Interviewer: The target is a DUF222 domain-containing protein from Actinophytocola: MSVGNGMGELCGEAEFAELVTAMVNEAAPRLFAVVQELGERVDGRIAAWGMAFEDRADVVCDGATLLGVRSPECACRLLGRDPDVTARLVWVESPPVS

The starting antibody Fv, numbered sequentially along each chain, is: VH: QVQLKESGPGLVAPSQSLSITCTVSGFSLKDDFVNWVRQPPGKGLEWLGMIRSSGYTDYNSALKSRLSISKDNSKSQVFLKMNSLHTDDTARYYCAREFLMSLEYWGQGTTLTVSS VL: DIQMTQSPASLSASVGETVTITCRASGNLDGFVAWYQQKQGKSPQLLVYYASNLADGVPSRFSGSGSGTQYSLKINSLQPEDFGSYYCQHDDGDVVTFGGGTKLEIK

Predicted starting complex, target first:
């Protein structure tokens, strides 16, 4: 994903900034967390952070960085195996665009 | 430092029961899963079962009727029991700590011989 | 239960060669595959977890790859200490399954 040069030089600085921002916004992954809930609302903690792309997720958890996890749900399987622990996928809301 | 060590009887007669103890250090059984795996002489690895941090257990379906896994969190010990032993149960028995659905740390294993 | 077929069962190679060991499954594994090395008379040691992530201390000449029903362990530029047995493993959350193993011998 890149801003191409169609005529030998790039557009003006303000136009370039807009193009790069649009490229980033179109390509941006969705930010999520995996939250472990112990028991029935007894306790909870953030066990991992992740970036979700169209066909994979990259995840950081305690003691590991996992690249290329097939989906955010696979991260929940890795972190929610104990019957007394519920792993929840929680998406981070984007702030309003100003 | 994570360590696991198995101890068992070494030699057992057919039809008797096996009890092997896995003593762990460097982690808490309240936080981690422990798996049992065996390896017959000259053969591959066979998963027997696991005990989760909660105490919940899962077993190899082919052996489930003869297996029992339990633990004592305060003693840092996991126990494997197997009933109705056969000579085919002769193997090296391992305990291993799980991390991310993989077996990260293994004990040295203990050999069980079931003589006919 | 998922069936795992590991190939080859045995393999002879020379120091400096590159080898690939393959694990095929009867169903989709979703990347939940680990690889282990076991030297003669020793306990297994974790090499790769979740298909392609190297365990701590594992040399970069080892790499895991694959998706769906087929996964591979590649060893570049074999060293004398790499000879031994290799196993793939899948964990579906409740059941752990090992491949049949591959014995890697010096030619």
């Amino acid at each position: 994903m890149s801003v191409g040069n169609g005529m030998g030089e790039l557009c003006g600085e303000a136009e370039f900034a807009e193009l790069v921002t649009a490229m980033v916004n179109e390509a941006a992954p969705r930010l999520f967390a995996v939250v472990q809930e112990l028991g029935e609302r007894v306790d909870g903690r953030i066990a991992a952070w992740g970036m979700a792309f169209e066909d994979r997720a990259d995840v950081v958890c305690d003691g590991a960085t996992l690249l290329g996890v097939r989906s955010p749900e696979c991260a929940c399987r890795l972190l929610g195996r104990d019957p007394d622990v519920t792993a929840r996928l929680v998406w981070v809301e984007s702030p309003p665009v100003s | 430092q994570v360590q696991l060590k198995e101890s068992g009887p070494g030699l057992v007669a057919p039809s008797q029961s096996l009890s092997i103890t896995c003593t762990v250090s460097g982690f808490s059984l309240k936080d981690d899963f422990v798996n049992w795996v065996r390896q017959p002489p000259g053969k591959g690895l066979e998963w027997l079962g696991m005990i989760r941090s909660s105490g919940y257990t899962d077993y190899n379906s082919a052996l489930k009727s003869r297996l029992s896994i339990s633990k004592d969190n305060s003693k840092s010990q996991v126990f494997l029991k197997m009933n109705s032993l056969h000579t085919d149960d002769t193997a090296r028995y391992y305990c291993a700590r799980e991390f991310l659905m993989s077996l990260e740390y293994w004990g040295q294993g203990t050999t069980l011989t079931v003589s006919s | 239960d998922i069936q795992m077929t590991q190939s080859p069962a045995s393999l002879s190679a020379s120091v400096g060669e590159t080898v690939t060991i393959t694990c095929r499954a009867s169903g989709n594994l979703d990347g939940f595959v680990a690889w282990y090395q076991q030297k003669q008379g020793k306990s297994p040691q974790l090499l790769v977890y979740y298909a392609s992530n190297l365990a701590d201390g594992v040399p970069s000449r080892f790499s895991g790859s694959g998706s769906g029903t087929q996964y591979s362990l590649k060893i570049n530029s074999l060293q004398p200490e790499d000879f031994g047995s290799y196993y793939c493993q899948h964990d579906d959350g409740d059941v752990v399954t090992f491949g049949g193993g591959t014995k890697l011998e010096i030619k």

Designer: All structures and binding changes here are computed predictions, not measurements.

Interviewer: What's the verdict on aspartate in place of VL Tyr49?

Designer: Unfavourable, with weaker predicted binding. This framework position trades an aromatic ring for a negative charge, but neither version docks convincingly, so the cause is unclear.

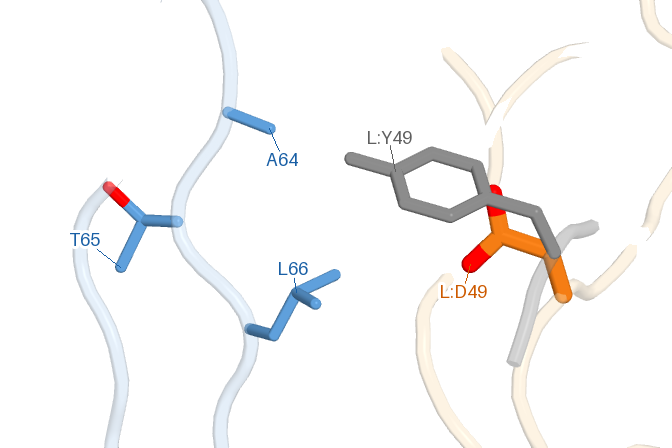
Aspartate in place of VL Tyr49 near target Ala64, Thr65 and Leu66, with the old side chain gray, the new orange and the target blue. The close-ups each come from a single predicted structure, whose polar contacts are dashed; the text counts only contacts that most of the models share.

Interviewer: Suppose the parent, still the starting design, acquires glycine in place of both VH Ser54 and VL Asn53, threonine in place of VL Asp91 and aspartate in place of VL Gly93. Which way would binding move?

Designer: Probably nowhere; the prediction stays about flat. These mutations span CDR-H2, L2 and L3, and the binding geometry remains uncertain. None is kept.

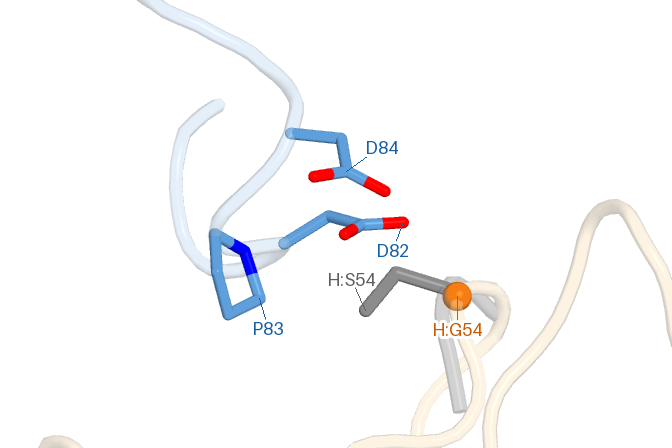
Glycine in place of VH Ser54, near target Asp82, Pro83 and Asp84.

Interviewer: Is lysine in place of VL Asp91 a help, a hindrance or neither?

Designer: A predicted hindrance. Reversing this CDR-L3 charge may be the problem, though there are no dependable contacts to confirm it.

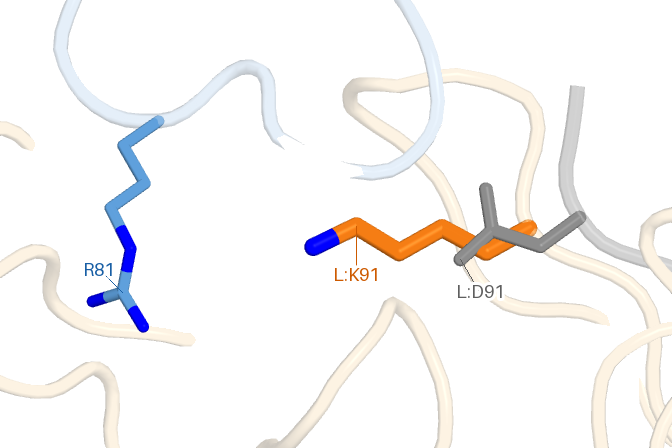
Lysine in place of VL Asp91, near target Arg81.

Interviewer: How does isoleucine in place of VL Leu29 alter recognition?

Designer: Predicted recognition improves, and this candidate becomes the parent. The Fv now docks credibly, yet the isoleucine makes no lasting target contact. Its branching near the backbone may help shape CDR-L1.

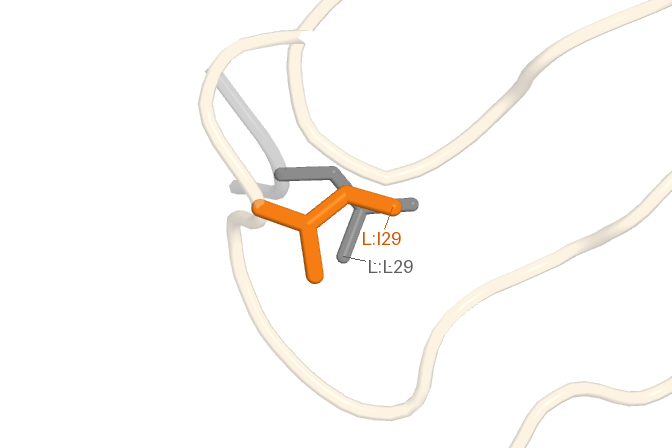
Isoleucine in place of VL Leu29, with no target residue close enough to draw.

Interviewer: What's the verdict on aspartate in place of VH Glu98, with serine in place of VL Val96?

Designer: Favourable: modelled binding improves, and both carry forward. The shorter CDR-H3 acid keeps the salt bridge to target Arg81, while VL position 96 has no steady contact either way. VL Tyr50 gains packing against target Leu66, and VL Gly93 loses its backbone hydrogen bond to target Arg81. Neither mutation can be credited alone.

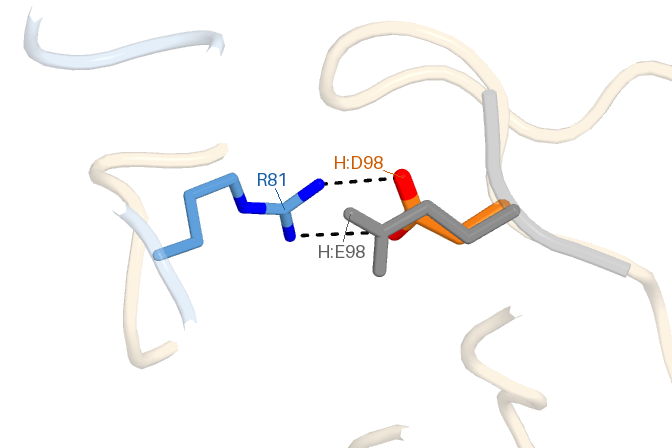
Aspartate in place of VH Glu98, near target Arg81.

Interviewer: If the parent acquires aspartate in place of VL Gly31, where would binding go?

Designer: Downward, the prediction says. The CDR-L1 glycine only grazes target Arg70, whereas aspartate forms a salt bridge with it. However, VL Phe32 loses its packing against target Cys74, which may outweigh the new charge pair in this parent.

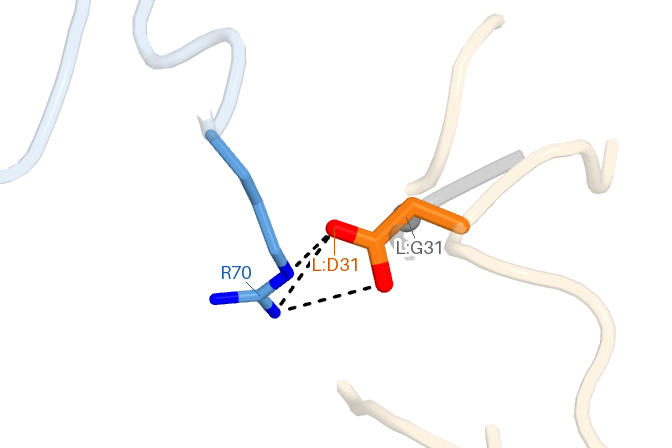
Aspartate in place of VL Gly31, near target Arg70.

Interviewer: Does leucine in place of VL Asn53 help, hinder or neither?

Designer: It hinders predicted binding severely. The CDR-L2 asparagine rests against target Leu66 and hydrogen-bonds to the backbone of target Leu67. Leucine's side chain is similar in size but cannot make that bond, perhaps why the candidate has no reliable placement.

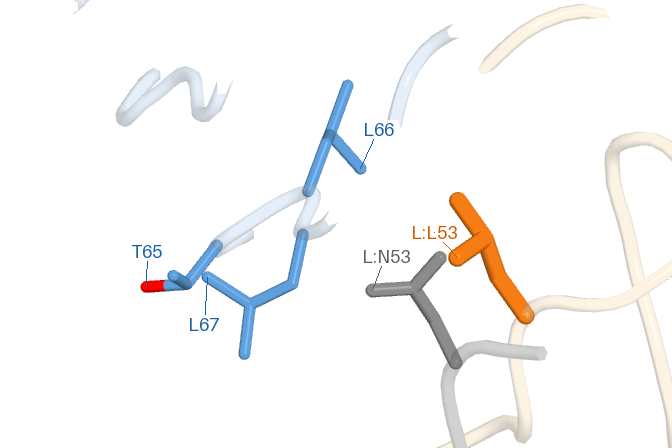
Leucine in place of VL Asn53, near target Thr65, Leu66 and Leu67.

Interviewer: How does recognition change with tyrosine in place of VH Arg52 and aspartate in place of VL Ser52?

Designer: Computed recognition is about the same, so the parent stays. In CDR-H2, a hydrogen bond to the target's Arg81 backbone gives way to packing on its Arg81, Asp82 and Pro83. The VL aspartate only brushes the target. VH Met50, VH Tyr56 and VL Tyr50 also gain packing, so extra contacts need not bring a net benefit.

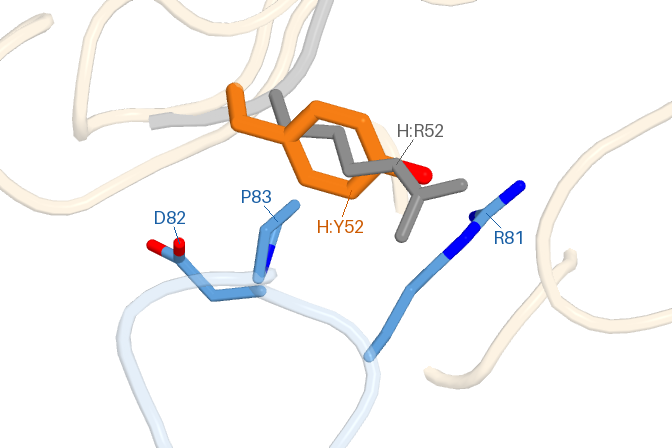
Tyrosine in place of VH Arg52, near target Arg81, Asp82 and Pro83.

Interviewer: Your verdict on asparagine in place of VH Ser53?

Designer: Unfavourable, with far weaker predicted binding. Both residues hydrogen-bond to target Asp82, but neighbouring VH Ser54 loses its backbone bond to that acid. VL Tyr50 also leaves target Leu66, although VL Gly93 regains its bond to target Arg81. The larger side chain may disturb a close CDR-H2 fit.

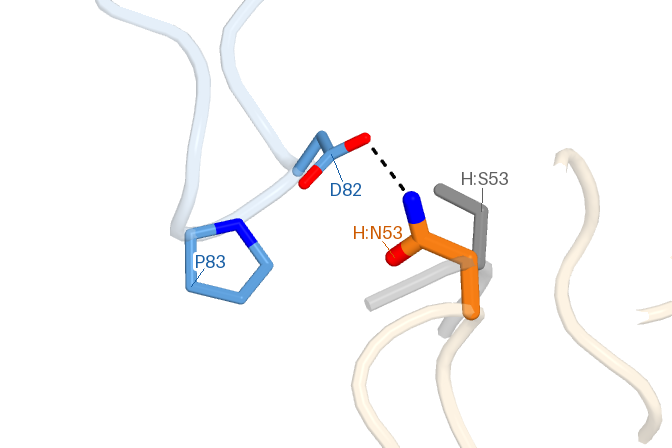
Asparagine in place of VH Ser53, near target Asp82 and Pro83.

Interviewer: With methionine in place of VL Phe32, which direction would binding move?

Designer: Sharply downward, in the model. This CDR-L1 ring lies against Cys74, Arg77 and Leu78 on a target helix. With methionine, the docking becomes uncertain, suggesting that a flexible hydrophobic chain cannot replace the flat ring.

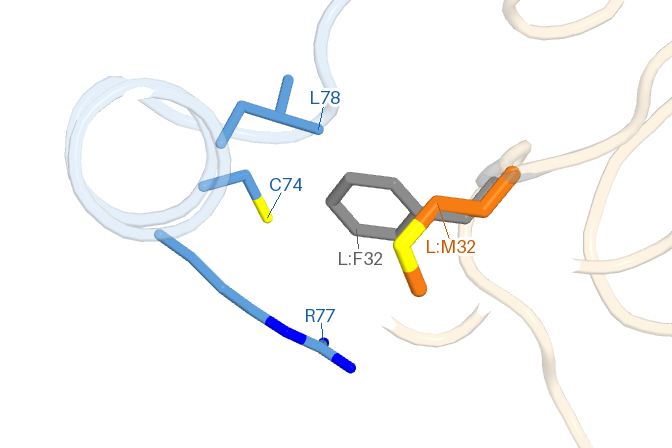
Methionine in place of VL Phe32, near target Cys74, Arg77 and Leu78.

Interviewer: Would you call leucine in place of VH Phe33 a help, a hindrance or neither?

Designer: A hindrance, as computed. The CDR-H1 phenylalanine covers target Arg81 and Asp82, while leucine reaches only the arginine. New contacts form nearby, but VL Tyr49 loses its bond to target Thr65, and VL Tyr50 its packing on target Leu66. The broader ring probably seats the Fv better.

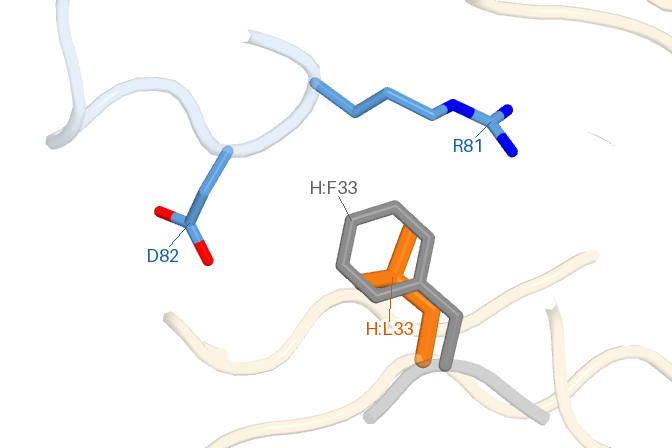
Leucine in place of VH Phe33, near target Arg81 and Asp82.

Interviewer: What does lysine in place of VL Tyr49 do to recognition?

Designer: Modelled recognition improves, giving a new parent. Lysine keeps the packing on target Leu66 but gives up the hydrogen bond to the target's Thr65 backbone. VH Phe99 now meets target Gly63 and VL Asp30 meets target Cys74, while VL Tyr50 leaves target Leu66. Since aspartate fares poorly here, charge may matter, but no salt bridge appears to explain the gain.

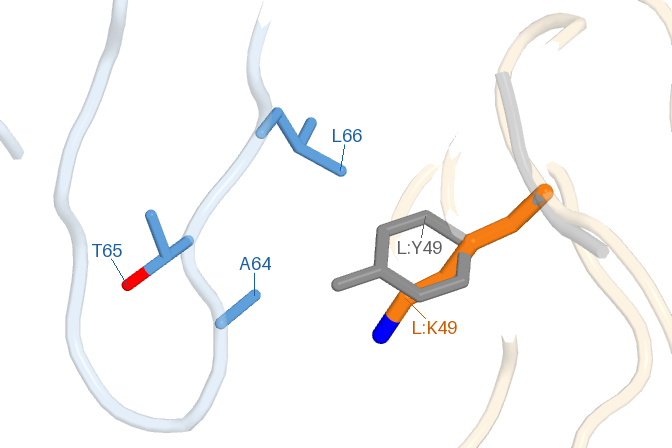
Lysine in place of VL Tyr49, near target Ala64, Thr65 and Leu66.

Interviewer: What's the verdict on serine in place of VH Asp58 plus, in VL, aspartate in place of Gly31, leucine in place of Val33 and glutamine in place of Tyr50?

Designer: Favourable: predicted binding improves, and all four join the parent. VL position 50 exchanges packing on target Val69 and a bond to the target's Arg70 backbone for packing on its Leu67 and Leu78. VL Lys49 and Asn53 shift from target Leu66 to Leu67, and VL Asp31 forms a salt bridge with target Arg70. The other two mutations make no stable contact. That aspartate is unfavourable alone in an earlier parent, so either its surroundings now suit it or the other mutations offset its cost.

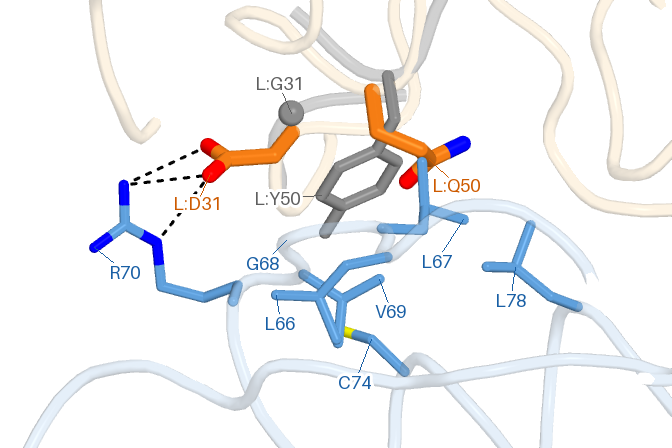
Glutamine in place of VL Tyr50 and aspartate in place of VL Gly31, near target Leu66 to Arg70, Cys74 and Leu78.

Interviewer: If this parent takes glycine in place of VH Asp98, which way would binding go?

Designer: Steeply downward, by the prediction. Glycine removes the salt bridge to target Arg81 and may loosen CDR-H3. No convincing complex remains.

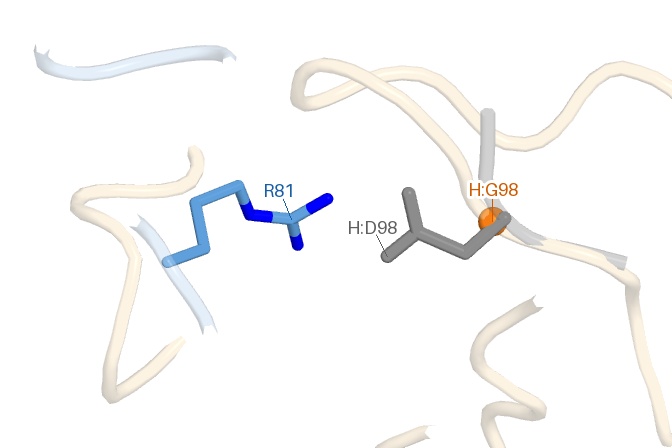
Glycine in place of VH Asp98, laid onto the parent's pose near target Arg81.

Interviewer: Take phenylalanine in place of VH Ser53, tyrosine in place of VH Ser54, glutamine in place of VH Met101 and glutamate in place of VL Gly93: help, hindrance or neither?

Designer: A large predicted hindrance, with no trustworthy docking. In the parent, both serines hydrogen-bond to target Asp82, the methionine lies against target Leu78 and Arg81, and the glycine skims that arginine. Crowding by the rings or lost hydrophobic packing could be responsible, but the effects cannot be separated.

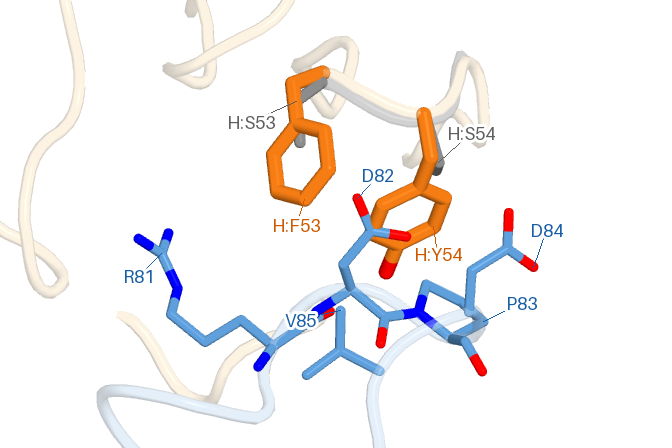
Phenylalanine in place of VH Ser53 and tyrosine in place of VH Ser54, laid onto the parent's pose near target Arg81 to Val85.

Interviewer: How is recognition altered by lysine in place of VH Tyr56 and tyrosine in place of VL Phe32?

Designer: It worsens greatly in the model. The CDR-H2 lysine still touches target Pro83 and adds a salt bridge to target Asp84, while tyrosine retains the ring's helix contacts. VL Asp92 gains a backbone bond to target Arg77, and VL Asp30 leaves target Cys74. These contacts don't explain so large a drop.

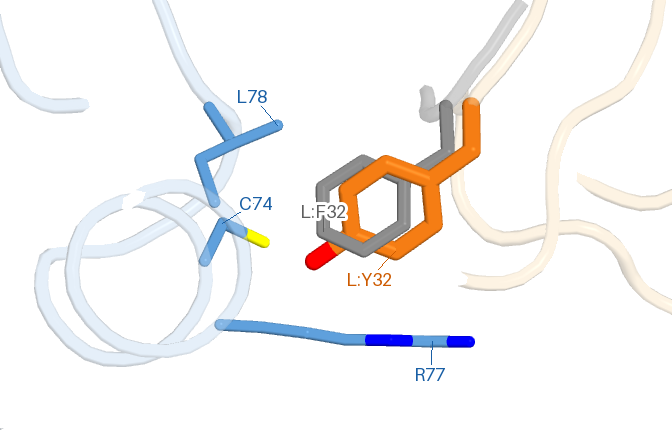
Tyrosine in place of VL Phe32, near target Cys74, Arg77 and Leu78.

Interviewer: What's the verdict on histidine in place of VL Phe32?

Designer: Unfavourable, with weaker expected binding. Histidine keeps target Cys74 and Leu78 but loses Arg77, and VL Asp30 again leaves target Cys74. A smaller, more polar ring seems to cover the helix less well.

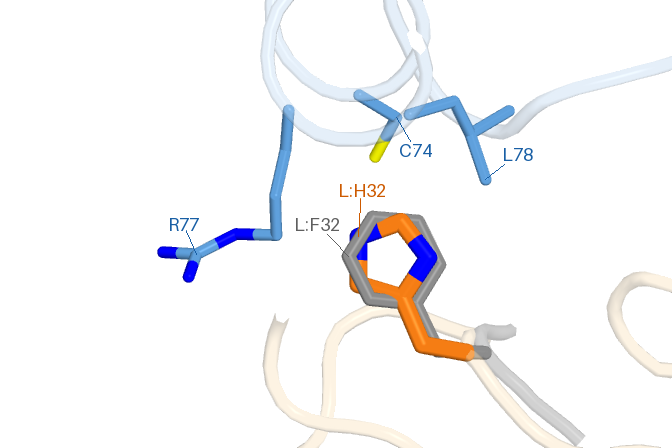
Histidine in place of VL Phe32, near target Cys74, Arg77 and Leu78.

Interviewer: Which candidate is best overall?

Designer: The one carrying VH Ser58 and Asp98 with VL Ile29, Asp31, Leu33, Lys49, Gln50 and Ser96. It has a confidently modelled interface and far better predicted binding than the start: VH: QVQLKESGPGLVAPSQSLSITCTVSGFSLKDDFVNWVRQPPGKGLEWLGMIRSSGYTSYNSALKSRLSISKDNSKSQVFLKMNSLHTDDTARYYCARDFLMSLEYWGQGTTLTVSS VL: DIQMTQSPASLSASVGETVTITCRASGNIDDFLAWYQQKQGKSPQLLVKQASNLADGVPSRFSGSGSGTQYSLKINSLQPEDFGSYYCQHDDGDVSTFGGGTKLEIK

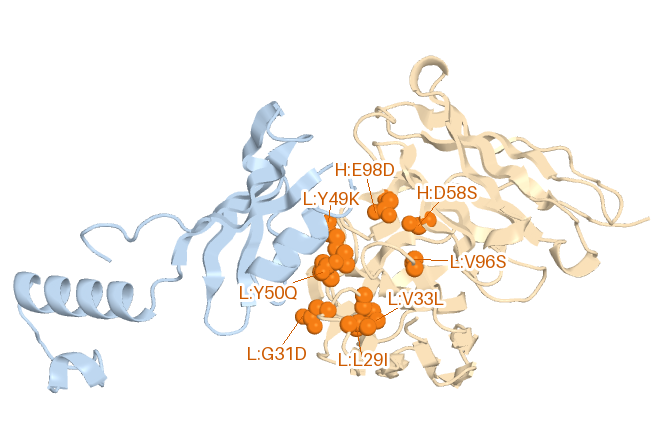
The final complex, with the target pale blue, the binder pale orange and side chains that differ from the start as orange spheres.

Interviewer: What does this target want from a binder?

Designer: The predictions favour surrounding target Arg81 with acids, VH Asp98 and VL Asp91, and with packing from VH Phe33 and Met101. Along the target's Asp82 to Asp84 loop, they favour small hydrogen-bonding residues, VH Ser53 and Ser54, flanked by VH Arg52 and Tyr56.

On the target helix, they favour hydrophobic cover from VL Phe32 and VH Leu100, while VL Asp30 and Asp31 pair with target Arg77 and Arg70 respectively. VL Lys49, Gln50 and Asn53 line the target strand around Leu67, where the asparagine's amide bonds to the backbone. Several of these roles rest on modelled contacts alone.

The predictions argue against removing the acids facing target Arg81, enlarging VH Ser53, making VL Asn53 hydrophobic, or replacing VH Phe33 or VL Phe32. They also caution against counting on a new salt bridge when neighbouring packing is lost.